The target is a YmaF family protein from Clostridia.

Target sequence: MRSHIHKFKFDCRLANGHNHRLLGYAGGMVGIGSFHFHFYYGVSSYRNHTHYFCGVTGMPRKTENGHIHKMEGVLEYNDMHEHIYKGHTSEEISYIPSSQVIGFVR

Starting nanobody, numbered sequentially along the chain: EVQLVESGGGLVQAGESLRLSCAASGSISDFQYVGWYRQPPGKQREGVAAILLNNRLEYAESVKGRFAISKANAKNTVYLQMNSLRPEDTAVYYCKVYQNERDYWGQGTQVTVSS

All structures and outcomes below are computed predictions, not measurements.

## Step 1: positions 52 and 58

The variant with binder leucine 52 to isoleucine and glutamate 58 to methionine is predicted to be a severely compromised binder. Both original CDR2 residues rest against target Phe37. The variant cannot be placed reliably on the target, so its contacts offer no explanation. The starting design remains the parent.

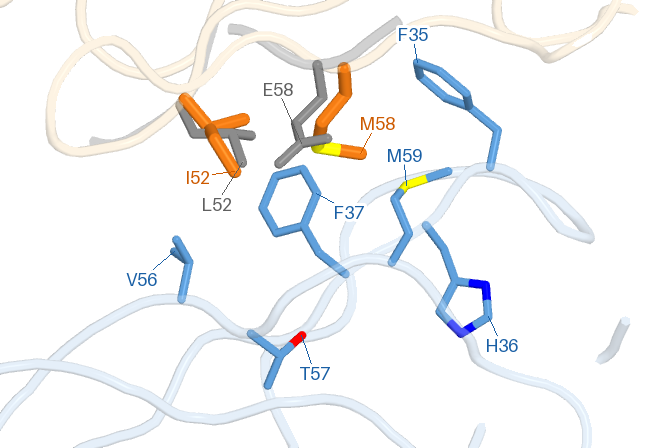
Leucine 52 to isoleucine and glutamate 58 to methionine near target Phe35, Phe37 and Val56, with old side chains gray, new ones orange and target residues blue. Throughout, dashed lines are the polar contacts of just the one model drawn; the text counts only contacts that most of the models share.

## Step 2: positions 56 and 103

Mutating arginine 56 to tryptophan and aspartate 103 to methionine would probably compromise binding. Binder Arg56 hydrogen-bonds to the backbone of target Val56 and Thr57, whereas the tryptophan only grazes target Glu72. Binder Met103, Tyr33 and Glu58 gain packing on target Val30, Phe39 and Met59, respectively, which apparently does not repay the lost bonds. Neither mutation is kept.

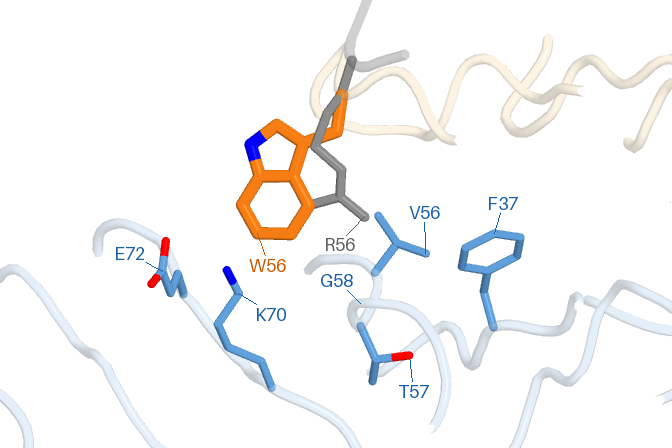
Arginine 56 to tryptophan near target Val56, Thr57 and Glu72.

## Step 3: positions 59 and 98

Carrying tyrosine 59 to phenylalanine and tyrosine 98 to phenylalanine, the binder is essentially unchanged in predicted binding. Binder residue 59 still skims target Phe35 and Met59, and residue 98 still lies against target Val30 and Phe39, suggesting that neither hydroxyl contributes much. The parent is retained.

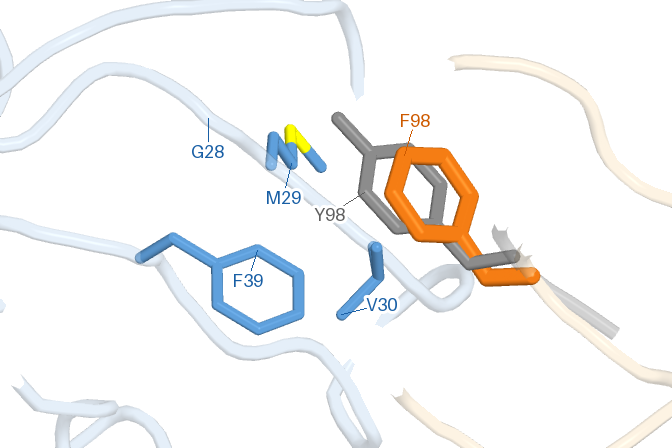
Tyrosine 98 to phenylalanine near target Val30 and Phe39.

## Step 4: positions 50 and 52

The computed outcome for alanine 50 to methionine with leucine 52 to tryptophan is a large loss. In the parent, Ala50 sits against target Phe35 and Leu52 against target Phe37. No dependable pose emerges for the variant. Enlarging both neighbors may crowd these rings, and the pair is discarded.

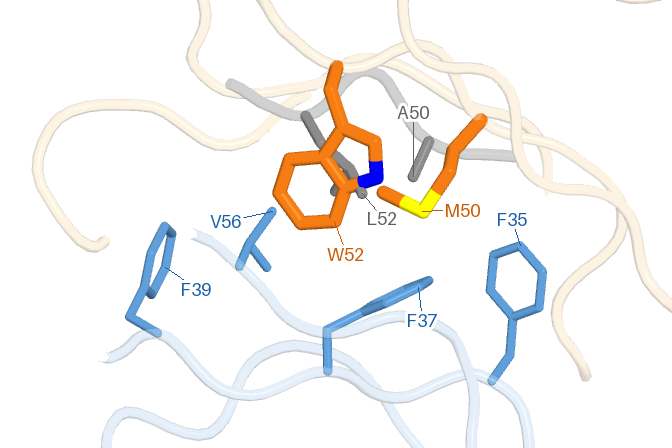
Alanine 50 to methionine and leucine 52 to tryptophan near target Phe35, Phe37 and Phe39.

## Step 5: positions 59 and 103

Tyrosine 59 to arginine with aspartate 103 to isoleucine is predicted to destabilize binding. The arginine keeps the faint contact with target Phe35 and Met59, while the isoleucine gives up the aspartate's marginal contact with target Val30. Such small differences do not explain the loss. The parent stands.

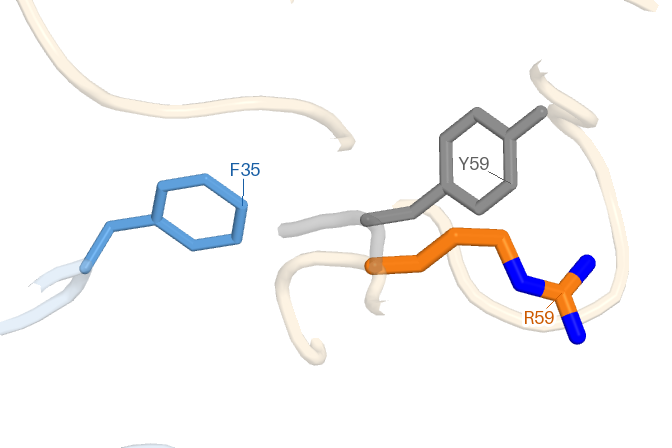
Tyrosine 59 to arginine near target Phe35.

## Step 6: positions 58 and 59

With glutamate 58 to tyrosine and tyrosine 59 to valine, the variant is modelled as a weaker binder. Binder Tyr58 extends from target Phe37 to Gly58 and Met59, while Val59 only brushes target Phe35. Binder Leu52 and Ala60 also gain packing. However, binder Arg56 trades its backbone hydrogen bonds for a salt bridge with target Glu72. As in step 2, those bonds may be worth more than the added contacts. Both mutations are dropped.

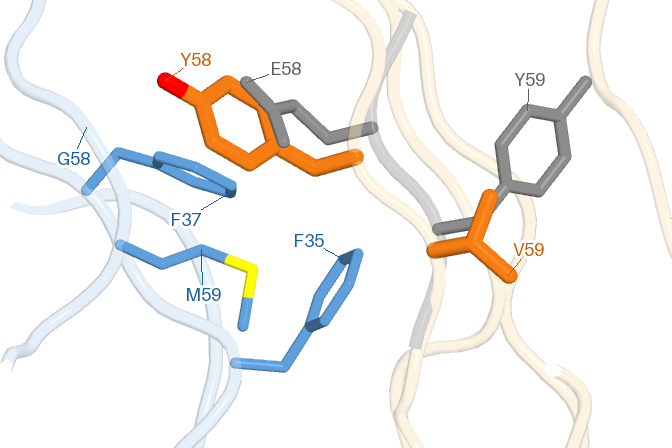
Glutamate 58 to tyrosine and tyrosine 59 to valine near target Phe35, Phe37 and Met59.

## Step 7: positions 33 and 103

Mutating tyrosine 33 to leucine and aspartate 103 to glutamate would probably leave binding about the same. Binder Leu33 keeps target Phe37 but loses target Val30, and the longer Glu103 hydrogen-bonds to the backbone of target Gly31. Binder Tyr37 gains a hydrogen bond to the backbone of target Phe35, and binder Ala50 and Leu52 add packing. These gains may offset the missing ring. The parent is unchanged.

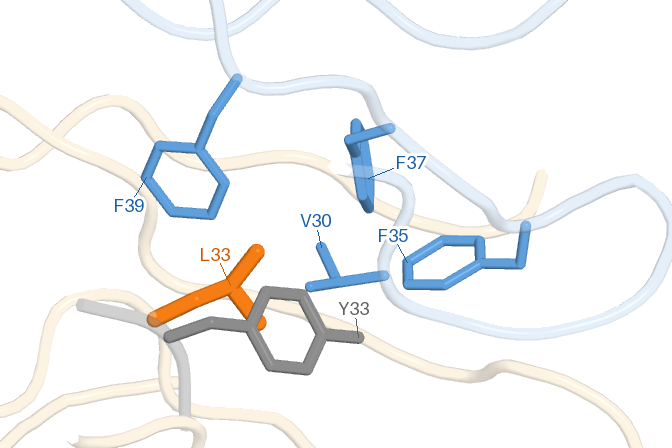
Tyrosine 33 to leucine near target Val30 and Phe37.

## Step 8: positions 33 and 53

Carrying tyrosine 33 to histidine and leucine 53 to tryptophan, the binder is greatly impaired in predicted binding. The parent's Tyr33 covers target Val30 and Phe37, and its Leu53 covers target Phe39 and Val56. The variant has no trustworthy placement and is set aside. A polar imidazole on this nonpolar surface, the indole's bulk, or both could be responsible.

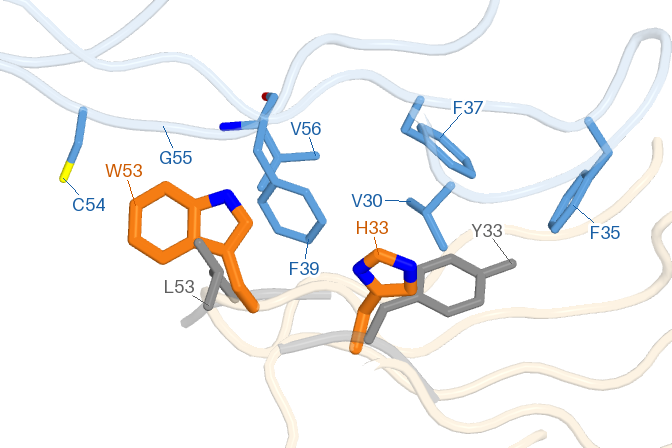
Tyrosine 33 to histidine and leucine 53 to tryptophan, laid onto the parent's pose near target Val30, Phe37, Phe39 and Val56.

## Step 9: positions 52 and 101

The predicted binding outcome for leucine 52 to phenylalanine with glutamate 101 to tyrosine is a gain. Where the leucine meets only target Phe37, the phenylalanine spans target Phe37, Phe39 and Val56. Binder Leu53 relinquishes the latter two, and binder Glu58 picks up target Phe35.

Binder residue 101 has no persistent contact before or after, so a flat ring suiting this aromatic, nonpolar patch is the likelier cause, although neither mutation is tested alone. The variant becomes the parent, with both mutations carried forward.

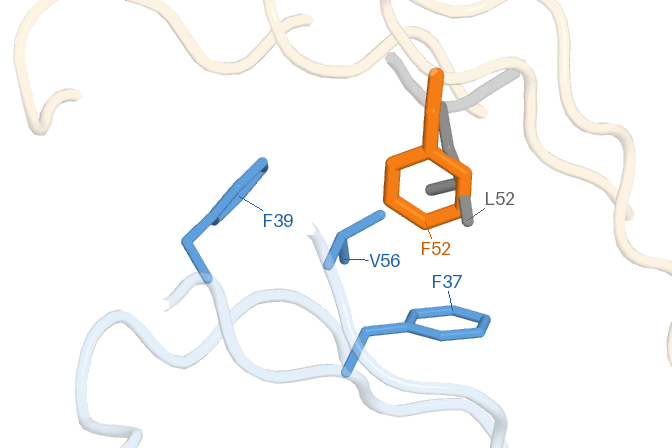
Leucine 52 to phenylalanine near target Phe37, Phe39 and Val56.

## Step 10: positions 33 and 50

Tyrosine 33 to aspartate with alanine 50 to leucine is computed to be strongly destabilizing for binding. No credible pose is found. Plausibly, a carboxylate is costly to bury against target Val30 and Phe37, or leucine is too large for the alanine's place beside target Phe35. Neither mutation is adopted.

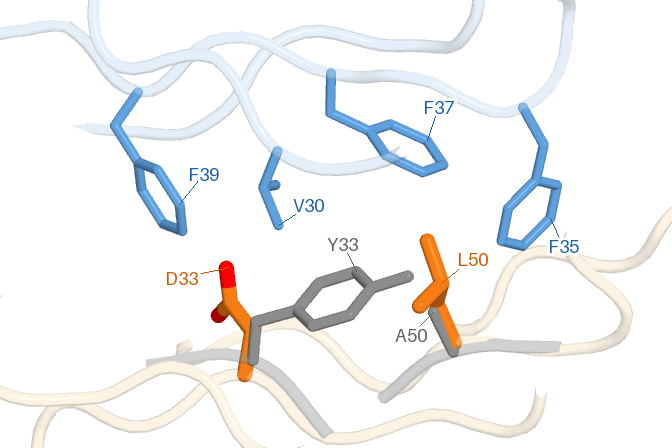
Tyrosine 33 to aspartate and alanine 50 to leucine, laid onto the parent's pose near target Val30, Phe35 and Phe37.

## Step 11: positions 33 and 52

The variant with tyrosine 33 to histidine and phenylalanine 52 to glycine is predicted to be a far poorer binder. Its placement is uncertain, but glycine removes the ring that bridges target Phe37, Phe39 and Val56, and histidine again brings polarity to a position facing target Val30. Either could undermine the interface. The parent is kept.

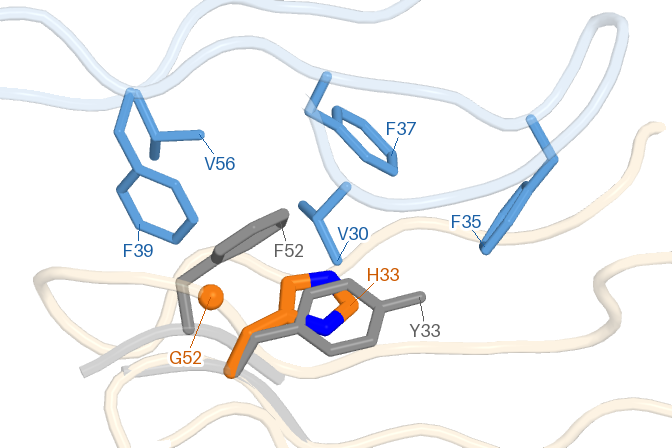
Tyrosine 33 to histidine and phenylalanine 52 to glycine, laid onto the parent's pose near target Val30, Phe37, Phe39 and Val56.

## Step 12: positions 32 and 56

Mutating glutamine 32 to tryptophan and arginine 56 to serine would be expected to weaken binding. The tryptophan meets target Phe39 as the glutamine does. The short serine scarcely reaches target Val56 and loses the hydrogen bonds to the backbone of target Val56 and Thr57, which is the more evident liability. The variant is not retained.

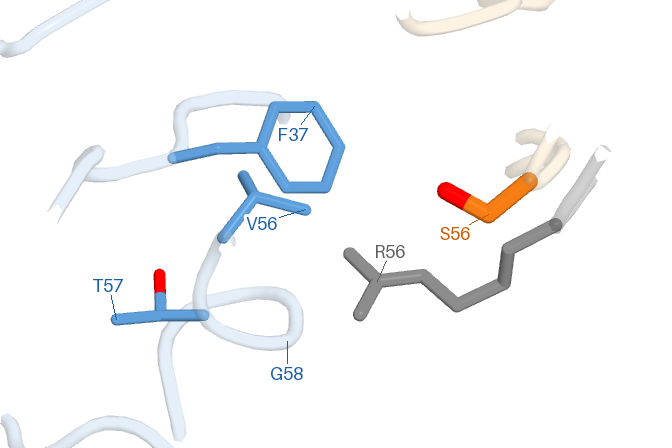
Arginine 56 to serine near target Val56 and Thr57.

## Step 13: positions 33 and 98

Carrying tyrosine 33 to leucine and tyrosine 98 to leucine, the binder is impaired in modelled binding. Binder Leu98 holds target Val30 and Phe39, but Leu33 loses target Phe37 and only grazes target Val30. Binder Gln32 and Phe52 both come away from target Phe39, although binder Glu58 gains target Met59. Removing both rings seems to thin the packing, and the parent stays.

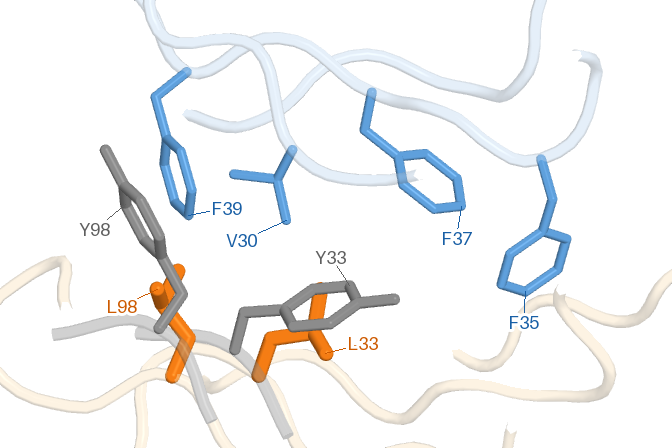
Tyrosine 33 to leucine and tyrosine 98 to leucine near target Val30, Phe37 and Phe39.

## Step 14: positions 33 and 57

Relative to the parent, the computed outcome for tyrosine 33 to valine with leucine 57 to threonine is a gain. Binder Val33 keeps target Val30 and switches from target Phe37 to Phe39, while Thr57, like the leucine, makes no lasting contact. Binder Tyr37 gains packing on target Phe35 as binder Glu58 loses it, and binder Phe52 releases target Phe39.

A compact, branched nonpolar residue may let these surfaces settle together better, but an indirect effect of the threonine cannot be excluded. Both mutations pass into the new parent.

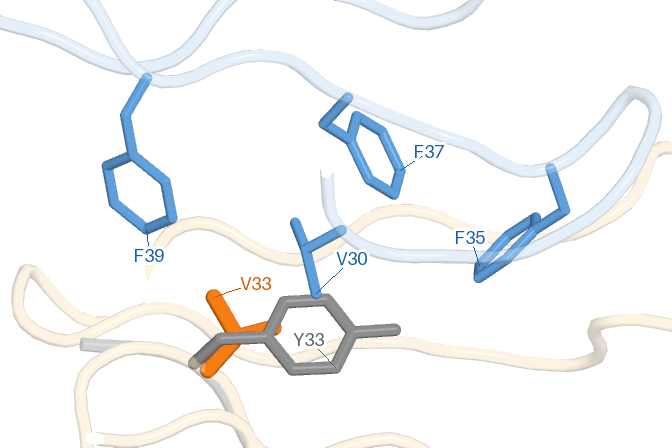
Tyrosine 33 to valine near target Val30, Phe37 and Phe39.

## Step 15: positions 28 and 31

Isoleucine 28 to threonine with phenylalanine 31 to isoleucine is predicted to be neutral for binding. Neither CDR1 position engages the target steadily before or after mutation, which is consistent with this tolerance. The mutations are not carried forward.

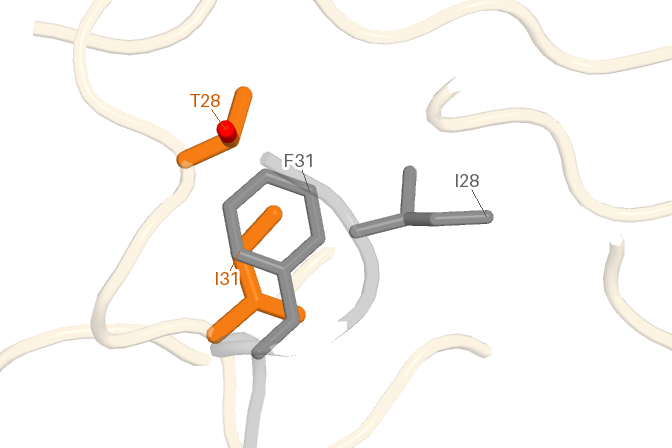
Isoleucine 28 to threonine and phenylalanine 31 to isoleucine, with the parent laid onto the variant's pose and no target residue close enough to draw.

## Step 16: positions 52 and 98

With phenylalanine 52 to tryptophan and tyrosine 98 to histidine, the variant is modelled as a compromised binder. Binder Trp52 still meets target Phe37 and Val56, and His98 still meets target Val30 and Phe39, but binder Val33 loses target Phe39. The larger indole may disturb the fit, or histidine may be too polar for its surroundings. The parent is retained.

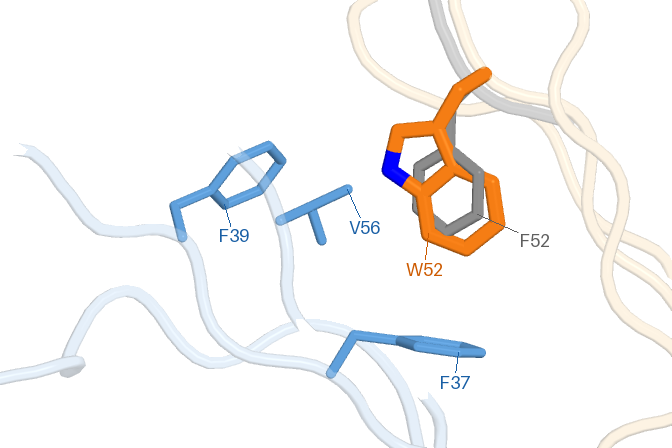
Phenylalanine 52 to tryptophan near target Phe37, Phe39 and Val56.

## Final design

The best design is the step 14 variant, carrying tyrosine 33 to valine, leucine 52 to phenylalanine, leucine 57 to threonine and glutamate 101 to tyrosine. Its predicted binding is far better than that of the starting design, and its interface is modelled with moderate confidence.

Final sequence: EVQLVESGGGLVQAGESLRLSCAASGSISDFQVVGWYRQPPGKQREGVAAIFLNNRTEYAESVKGRFAISKANAKNTVYLQMNSLRPEDTAVYYCKVYQNYRDYWGQGTQVTVSS

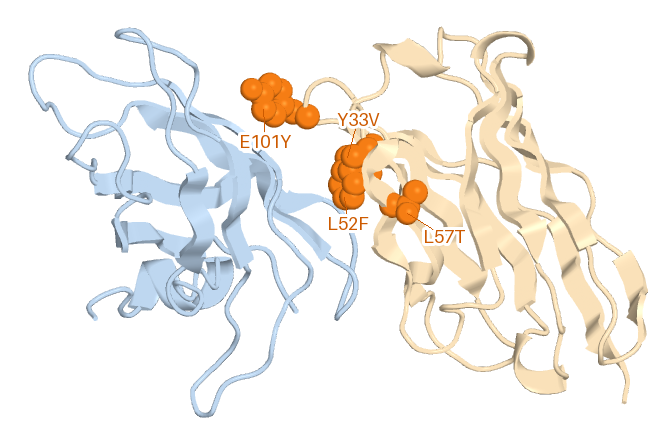
The final complex, with the target pale blue, the binder pale orange and side chains that differ from the start as orange spheres.

## What the predictions favor

The predictions favor close nonpolar packing over target strand residues Val30, Phe37, Phe39 and Val56 and loop residues Ile32 and Phe35. On the binder, the preferred combination is a compact valine at 33 and an aromatic ring, tyrosine or phenylalanine, at 98, both facing target Val30 and Phe39, with phenylalanine at 52 facing target Phe37 and Val56. Binder Arg56 supplies a polar anchor to the backbone of target Val56 and Thr57, and every variant seen to lose those bonds fares worse, even with extra packing.

Binder Gln32, Ala50 and Glu58 complete the contact with the target's phenylalanines, and framework Tyr37 and Arg45, never mutated, cover target Ile32. Binder positions 28, 31, 57 and 101 lie outside the steady interface.

Because mutations come in pairs, individual preferences remain inferences. Within that limit, the predictions argue against enlarging binder Ala50, replacing Arg56 or Glu58, placing histidine or aspartate at 33, choosing glycine, isoleucine or tryptophan at 52, and exchanging the ring at 98 for leucine or histidine.